# Fitting a minibinder to a DUF4411 protein

A tryptophan, with the largest side chain a protein can offer, marks one end of the binding site on this DUF4411 family protein from Bifidobacteriaceae. Nearby lie a tyrosine, a valine and some acidic residues, and beyond them runs a mostly helical surface dotted with leucines.

The target sequence: MTQPSLMDSPFLIDANCLIEPYNRYYSPQFDLSTPFWRHLHDLVIKGQVAIIDKVRDEVYGHNCPEIDTWLDAVKSIMVACEKEDGIVQAYGTVLNQITRPENGYQLTAALEWADKHIADPWLIATAKFYSGTIVTFEQPQAELDRPWKHPKIPTVASQLSVNTESLFAFMQNVGGF

The starting minibinder, 63 residues long: DEEELMKEVLRKIAERLLEIRMKRSGSSSEEIERLKEKLDSAIDDIDFNGDTDDPVIKILRSL

Computed backbone of the complex, before any changes:
């Protein structure tokens, strides 16, 4: 029982979808009880939004103490990616996708995502395992730009039938923001 | 050499997957090193021109 209890088809949030709202729209200095962070916290508690440990580690590396405090409040219910065999198997599938040049990637693209500090392949693997949707600001790469030097979450996720959407679309779909 | 670059990519992936598996099972560093040597040998033997299996999935099966 090392994993949180998630709702069906949870949303998995990437690190920039925590950092960018903090920096641009929903700074904690504006009213300490801002509806955005309070509602997001409630969604994590009920398992509709999932935060993976790899994303947590990435956000901690940005030295944003207010976000770090918010993350600490939900630390016990984050997904421990490496402790779930199904997620580890999906992680291997994600890396295999980007090693194959017929899928549009330069061979060196796989080296970037094989790094243990990169959360992106774990985010896709976790979404694949839970049949979830990734919340991200990243944009899919153009076919004209093949072969792609850097993998991007929406491109790789689409090739693996994993849904992605923007933070704005997520907020509209879930409501309460 | 594309083949040597591909072997380097697969070694990095194999080492990452091995670390994950051994950490979960609590394996000693001696067991990890032995399996790493086994995987290095298996990667050297991959025929990129004749094998239709996904190379990362093949590595996962050997772990």
């Amino acid at each position: 029982m090392t994993q949180p209890s998630l709702m069906d088809s949870p949303f998995l949030i990437d690190a920039n979808c925590l950092i960018e709202p903090y920096n641009r729209y929903y700074s904690p200095q504006f009213d300490l009880s801002t509806p955005f962070w309070r509602h997001l916290h409630d969604l994590v508690i009920k398992g509709q939004v999932a935060i993976i440990d790899k994303v947590r580690d990435e956000v901690y590396g940005h030295n944003c103490p207010e976000i770090d405090t918010w993350l600490d409040a939900v630390k016990s219910i984050m997904v421990a990616c490496e402790k779930e065999d199904g997620i580890v198997q999906a992680y291997g599938t994600v890396l295999n996708q980007i090693t194959r040049p017929e899928n549009g990637y330069q061979l060196t693209a796989a080296l970037e995502w094989a790094d243990k500090h990169i959360a992106d392949p774990w985010l896709i693997a976790t979404a694949k395992f839970y049949s979830g949707t990734i919340v991200t600001f990243e944009q899919p790469q153009a076919e004209l730009d093949r072969p792609w030097k850097h993998p991007k979450i929406p491109t790789v996720a689409s090739q693996l039938s994993v849904n992605t959407e923007s933070l704005f679309a997520f907020m509209q779909n879930v409501g309460g923001f | 050499d594309e083949e040597e670059l591909m072997k380097e990519v697969l070694r990095k992936i194999a080492e990452r997957l091995l670390e994950i598996r051994m950490k979960r099972s609590g394996s000693s560093s001696e067991e990890i090193e032995r399996l790493k040597e086994k995987l290095d040998s298996a990667i050297d033997d991959i025929d990129f021109n004749g094998d239709t299996d996904d190379p990362v999935i093949k590595i996962l099966r050997s772990l």

Every structure and binding outcome here comes from prediction, and none has been measured.

The starting binder lays helix 1 along the site, from the target's Leu107 to its Trp122 and Asp85. A binder loop and the start of helix 3 meet the target around Asn96. Each design makes one edit to the template, meaning the best binder so far.

## p.Ile20Val

This edit leaves predicted binding about the same, so the template keeps Ile20. This helix 1 residue rests against the target's Glu82, Val88, Tyr91 and Trp122. Valine, one carbon smaller, loses Tyr91 but holds the rest. New contacts elsewhere may compensate, including a hydrogen bond from the binder's Arg16 to that same tyrosine.

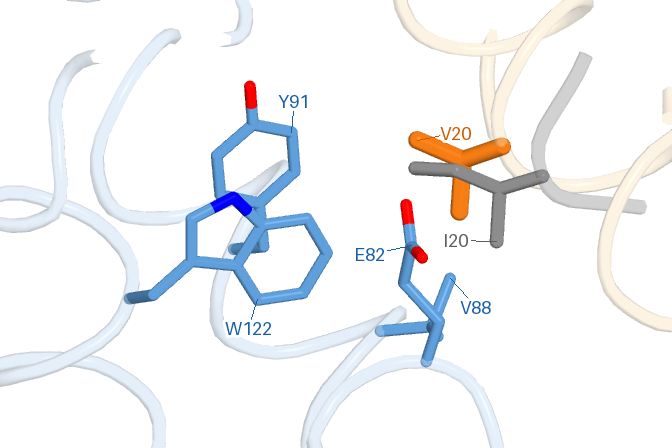
The p.Ile20Val edit, with the old side chain in gray, the new one in orange and the target's Glu82, Val88, Tyr91 and Trp122 in blue. Only one of the repeated predictions is pictured each time, with dashes for its possible hydrogen bonds; some don't hold up in repeat predictions, and the text doesn't count them.

## p.Ile20Tyr

Tyrosine at the same position is predicted to weaken binding greatly, and is dropped. The binder can no longer be placed on the target with confidence, so there are no new contacts to read. A plausible inference is that the space beside the target's Tyr91 and Trp122 accepts a compact branched side chain but has no room for another ring.

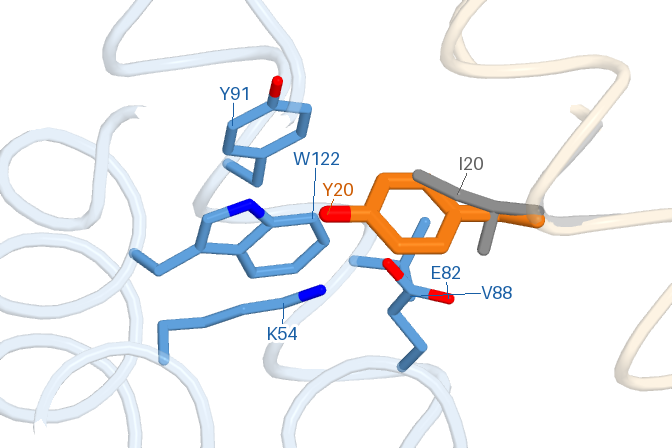
The p.Ile20Tyr variant laid onto the template's pose, with the target's Lys54, Glu82, Val88, Tyr91 and Trp122.

## p.Pro55Gln

Replacing the proline at the start of helix 3 weakens predicted binding, so Pro55 stays. Proline only grazes the target's Asn96 and Arg100, and glutamine finds no lasting contact. Next door, the binder's Asp54 loses its hold on Asn96, and its salt bridge to Arg100 passes to the binder's Asp53. Proline's rigid ring may help position the preceding loop.

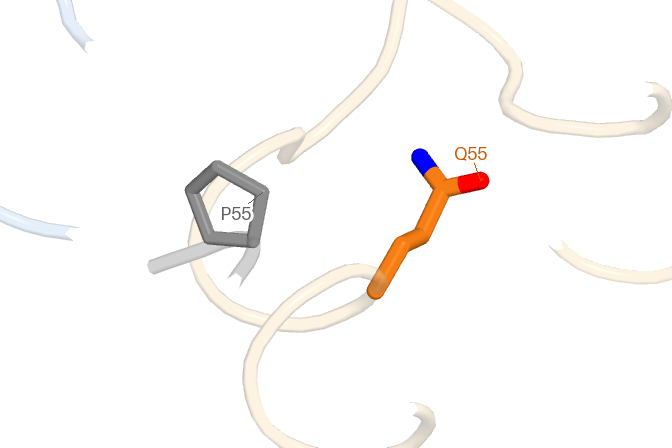
The p.Pro55Gln edit, with the old binder laid onto the new pose.

## p.Ile57Leu

This helix 3 edit is predicted to strengthen binding, and the design becomes the template. Both side chains just brush the target's Gly92, Thr93 and Asn96, so the contacts do not explain the gain. Leucine branches farther from the backbone and generally suits a helix better, which could steady the binder itself.

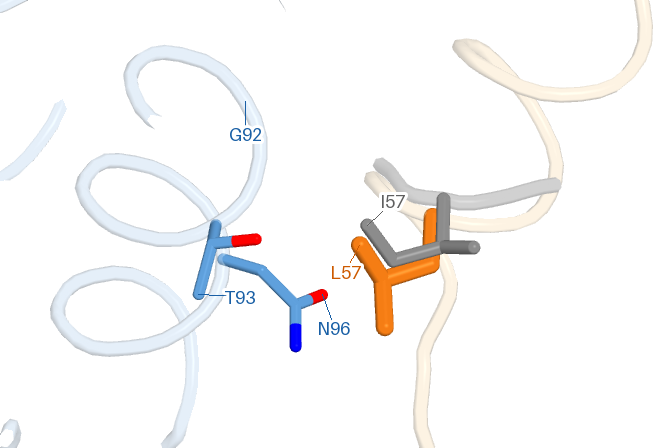
The p.Ile57Leu edit beside the target's Gly92, Thr93 and Asn96.

## p.Met6Arg

Arginine at position 6 of helix 1 strengthens predicted binding and is carried forward. Methionine lies against the target's Thr99, whereas arginine lies against Pro101 and Leu107. The binder's Leu10 takes over at Thr99, and its Leu17 gains the target's Gly92. No salt bridge appears, so the benefit may come from a better seated helix, with arginine's long stem packing while its charged tip stays in water.

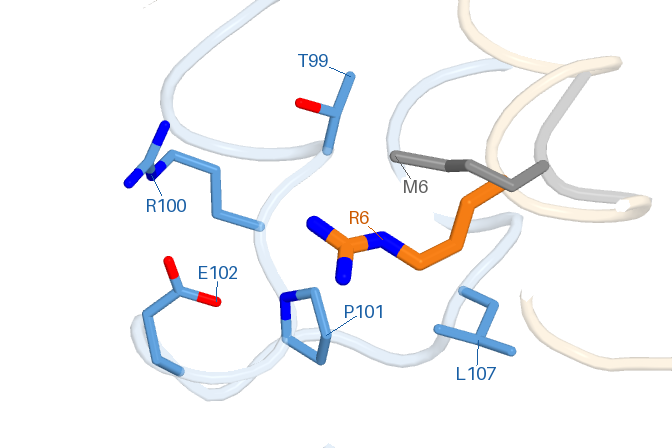
The p.Met6Arg edit with the target's Thr99, Arg100, Pro101, Glu102 and Leu107.

## p.Arg61His

Predicted binding is essentially unchanged by histidine in helix 3, and the template keeps Arg61. Arginine skims the target's Gln89 and Thr93, and histidine only Gln89. Other contacts trade off: the target's Gly92, for example, loses the binder's Leu17 and gains its Val56. Position 61 appears peripheral.

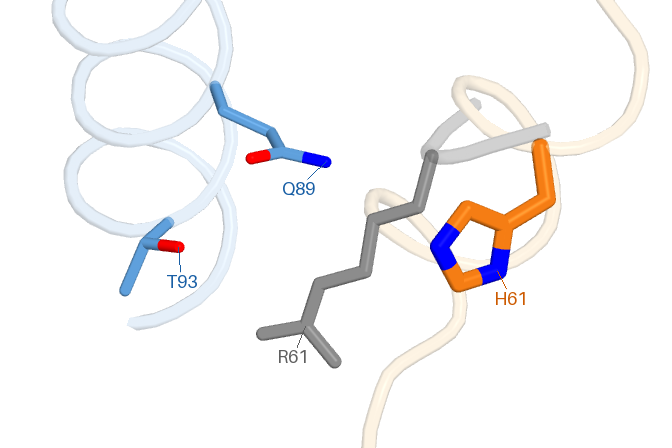
The p.Arg61His edit near the target's Gln89 and Thr93.

## p.Glu2Ile

Isoleucine near the start of helix 1 is predicted to weaken binding sharply, so Glu2 remains. Glutamate leans on the target's Leu107, which might seem to invite a hydrophobic replacement, yet the edited binder has no reliable bound arrangement. That contact alone cannot explain the loss. A negative charge often stabilizes the first turn of a helix, and glutamate may serve that purpose here.

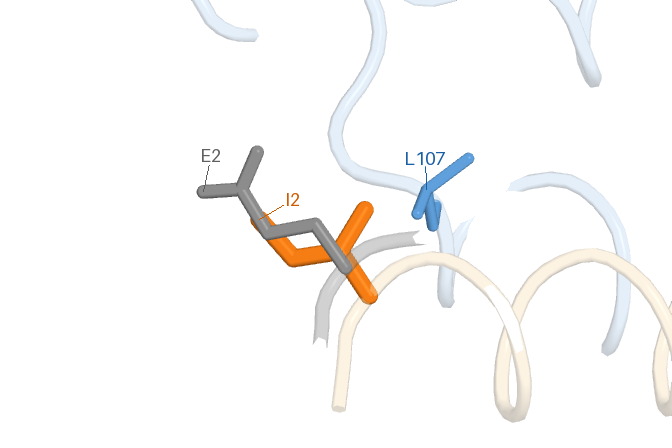
The p.Glu2Ile edit and the target's Leu107.

## p.Val9Leu

Leucine at position 9 weakens predicted binding and is not kept. In the template, this helix 1 valine nestles against the target's Thr108 and Leu111. Leucine keeps Leu111 but exchanges Thr108 for Thr99. Meanwhile the binder's Leu5 loses Thr108 and its Ile20 loses the target's Tyr91, suggesting that the extra bulk shifts the whole helix.

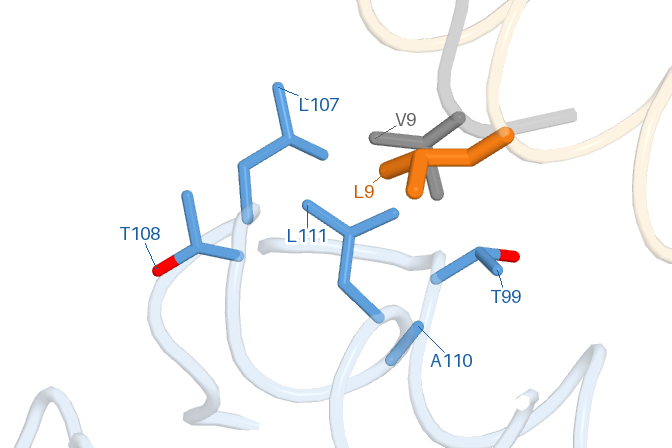
The p.Val9Leu edit among the target's Thr99, Leu107, Thr108, Ala110 and Leu111.

## p.Val9Ile

Isoleucine is also predicted to weaken binding, leaving Val9 in place. It touches the target's Leu107 and Leu111 instead of Thr108 and Leu111. The binder's Leu5 again loses Thr108, and its Arg16 loses a hydrogen bond to the target's Tyr91. Since isoleucine preserves valine's branching, size is the likelier problem.

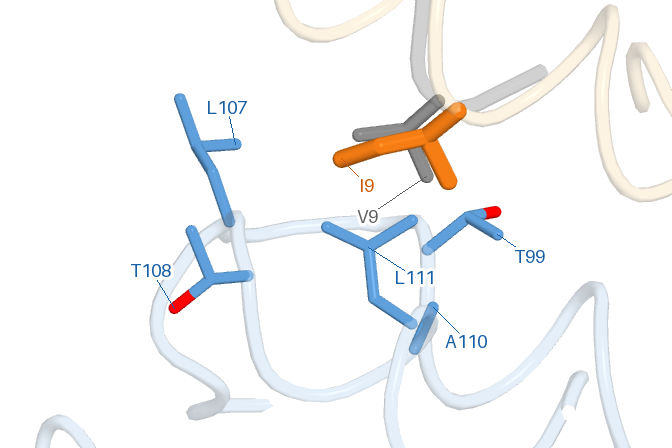
The p.Val9Ile edit with the target's Thr99, Leu107, Thr108, Ala110 and Leu111.

## p.Leu5Tyr

With tyrosine at position 5, one helical turn earlier, predicted binding weakens and the template stands. The ring reaches the target's Leu107 and Thr108 just as leucine does, but the binder's Val9 parts from Thr108. The larger side chain may keep its own contacts at its neighbor's expense.

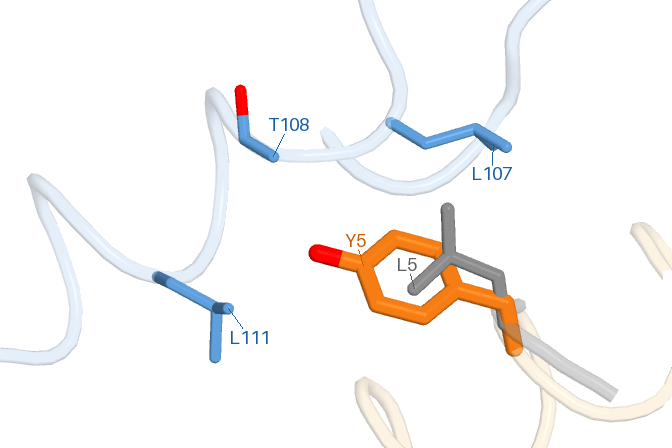
The p.Leu5Tyr edit beside the target's Leu107, Thr108 and Leu111.

## p.Leu57Glu

Glutamate at position 57 is predicted to strengthen binding, and it replaces leucine in the template. Leucine's faint contact with the target's Gly92, Thr93 and Asn96 gives way to a faint contact with Gln89. In the binder's loop, Asp53 gains a backbone hydrogen bond to Asn96 as Asp54 loses its hydrogen bond there.

These shifts offer no clear cause. Like leucine, glutamate lacks the original isoleucine's branch next to the backbone and sits comfortably in a helix. Its charge may also suit a position that the target leaves largely uncovered.

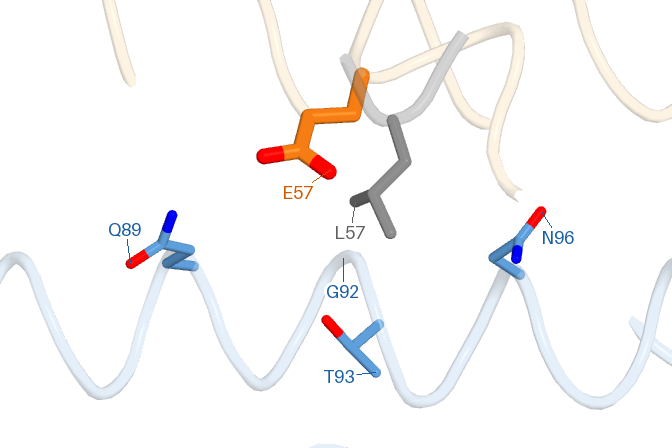
The p.Leu57Glu edit with the target's Gln89, Gly92, Thr93 and Asn96.

## p.Val9Met

Methionine at position 9 greatly weakens predicted binding and is discarded. It keeps valine's partners on the target, Thr108 and Leu111, and adds Thr99, Leu107 and Ala110. Touching more of the target need not mean fitting it better. As with leucine and isoleucine, the side chain is probably too large for the helix to settle, and a flexible methionine is also costly to hold still.

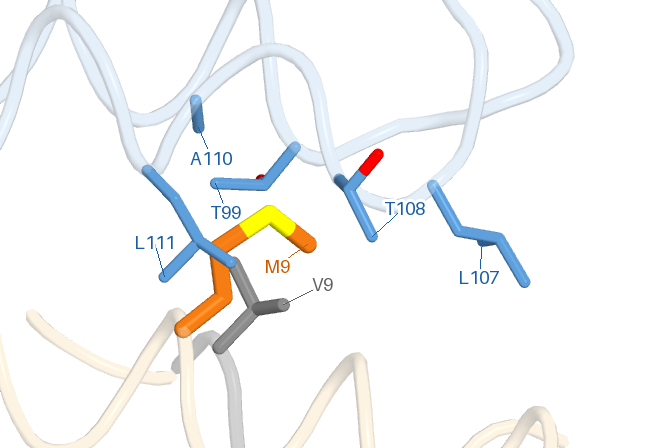
The p.Val9Met edit among the target's Thr99, Leu107, Thr108, Ala110 and Leu111.

## p.Asp54Asn

This loop edit is predicted to weaken binding, so Asp54 is retained. Both side chains rest on the target's Asn96, and asparagine even adds a hydrogen bond to it, so the direct contacts do not account for the result. The lost negative charge may matter, since the target's positive Arg100 is nearby.

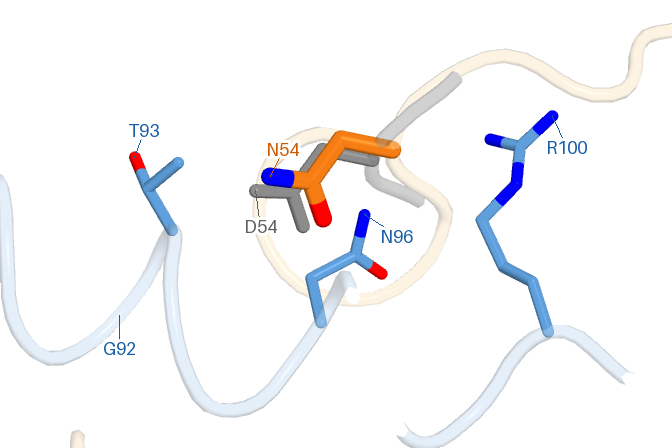
The p.Asp54Asn edit near the target's Gly92, Thr93, Asn96 and Arg100.

## p.Pro55Arg

Predicted binding weakens with arginine at the start of helix 3, and the proline stays. Either residue only brushes the target's Asn96, but the binder's Asp53 and Asp54 both lose their contacts with it. The binder's Arg16 also loses its salt bridge to the target's Glu82. Glutamine disturbs the same loop, which supports a shaping role for proline.

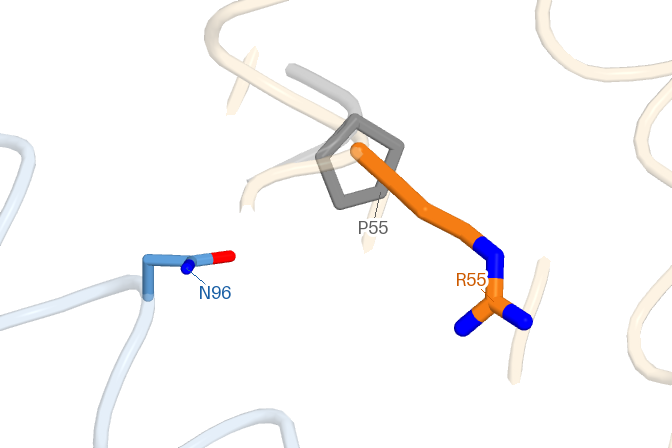
The p.Pro55Arg edit and the target's Asn96.

## p.Ala14Gly

Glycine in the middle of helix 1 is predicted to weaken binding and is not adopted. Neither residue has a consistent contact with the target. Changes elsewhere are mixed, including a new salt bridge from the binder's Lys23 to the target's Glu82, and do not explain the loss. Glycine's flexibility probably destabilizes the helix that carries most of the interface.

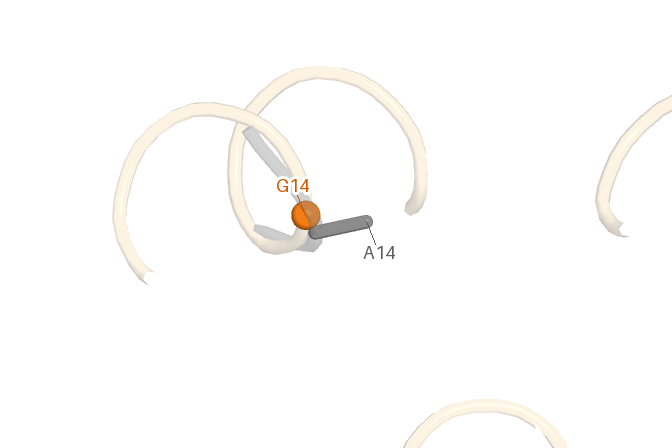
A close-up of the p.Ala14Gly edit in the binder.

## p.Arg16Lys

Lysine at position 16 of helix 1 is predicted to weaken binding severely, so the template keeps arginine. Despite sitting near the target's positive Lys54, arginine forms a salt bridge with Glu82 and lies against Tyr91 and Lys116. Lysine keeps Lys116 but leaves Glu82 and Tyr91 for the target's Ala114, hydrogen bonding to its backbone.

The binder's Val9 and Ile20 also lose the target's Thr108 and Tyr91, respectively. Charge alone seems insufficient here: arginine's reach and flat, broad tip are probably needed too.

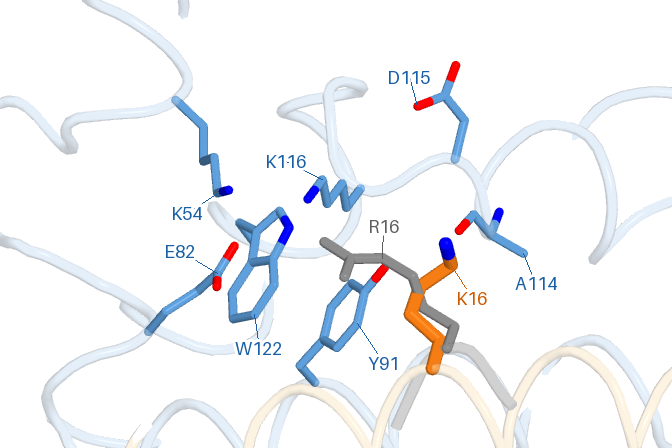
The p.Arg16Lys edit with target residues including Lys54, Glu82, Tyr91, Ala114 and Lys116.

## The design with p.Met6Arg and p.Ile57Glu

The best design overall carries Arg6 and Glu57, the latter reached by way of leucine. It is predicted to bind far more strongly than the starting binder, and its interface is modelled with confidence.

Its sequence: DEEELRKEVLRKIAERLLEIRMKRSGSSSEEIERLKEKLDSAIDDIDFNGDTDDPVEKILRSL

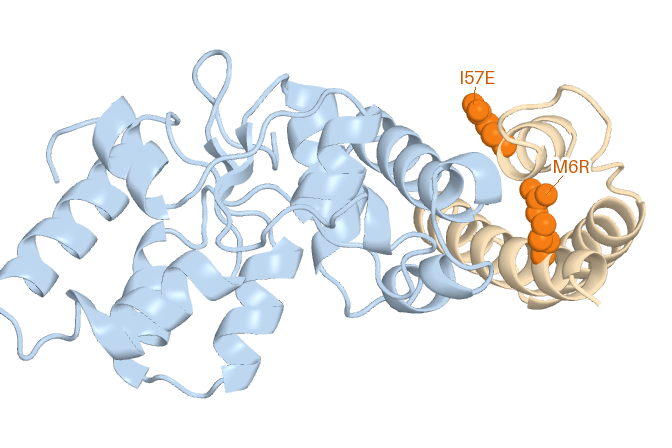
The whole final complex, with the target in pale blue, the binder in pale orange and the side chains from p.Met6Arg and p.Ile57Glu as orange spheres.

## What this target wants from a binder

The predictions favor a closely seated helix 1 with side chains of the proper size. Binder position 9 does best with valine against the target's Thr108 and Leu111, and position 5 prefers leucine to tyrosine. Position 20 takes isoleucine or valine beside the target's Val88 and Trp122. The binder's Leu10, Ile13 and Leu17 complete the hydrophobic face, and its Arg24 pairs with the target's Asp85, though no edit tests these.

Among charged residues, the predictions favor arginine at binder position 16, reaching the target's Glu82 and Tyr91, and at position 6, lying along its Pro101 and Leu107. They also favor the binder's acidic Glu2, Asp54 and Glu57. Its Ala14 and Pro55 hardly meet the target, yet seem worth keeping to support the helix and loop.

The changes to avoid, by these predictions, are extra bulk at binder positions 5, 9 and 20, isoleucine at 2, glycine at 14 and loss of the proline at 55. Even the mild-looking swaps to lysine at 16 and asparagine at 54 are expected to weaken binding.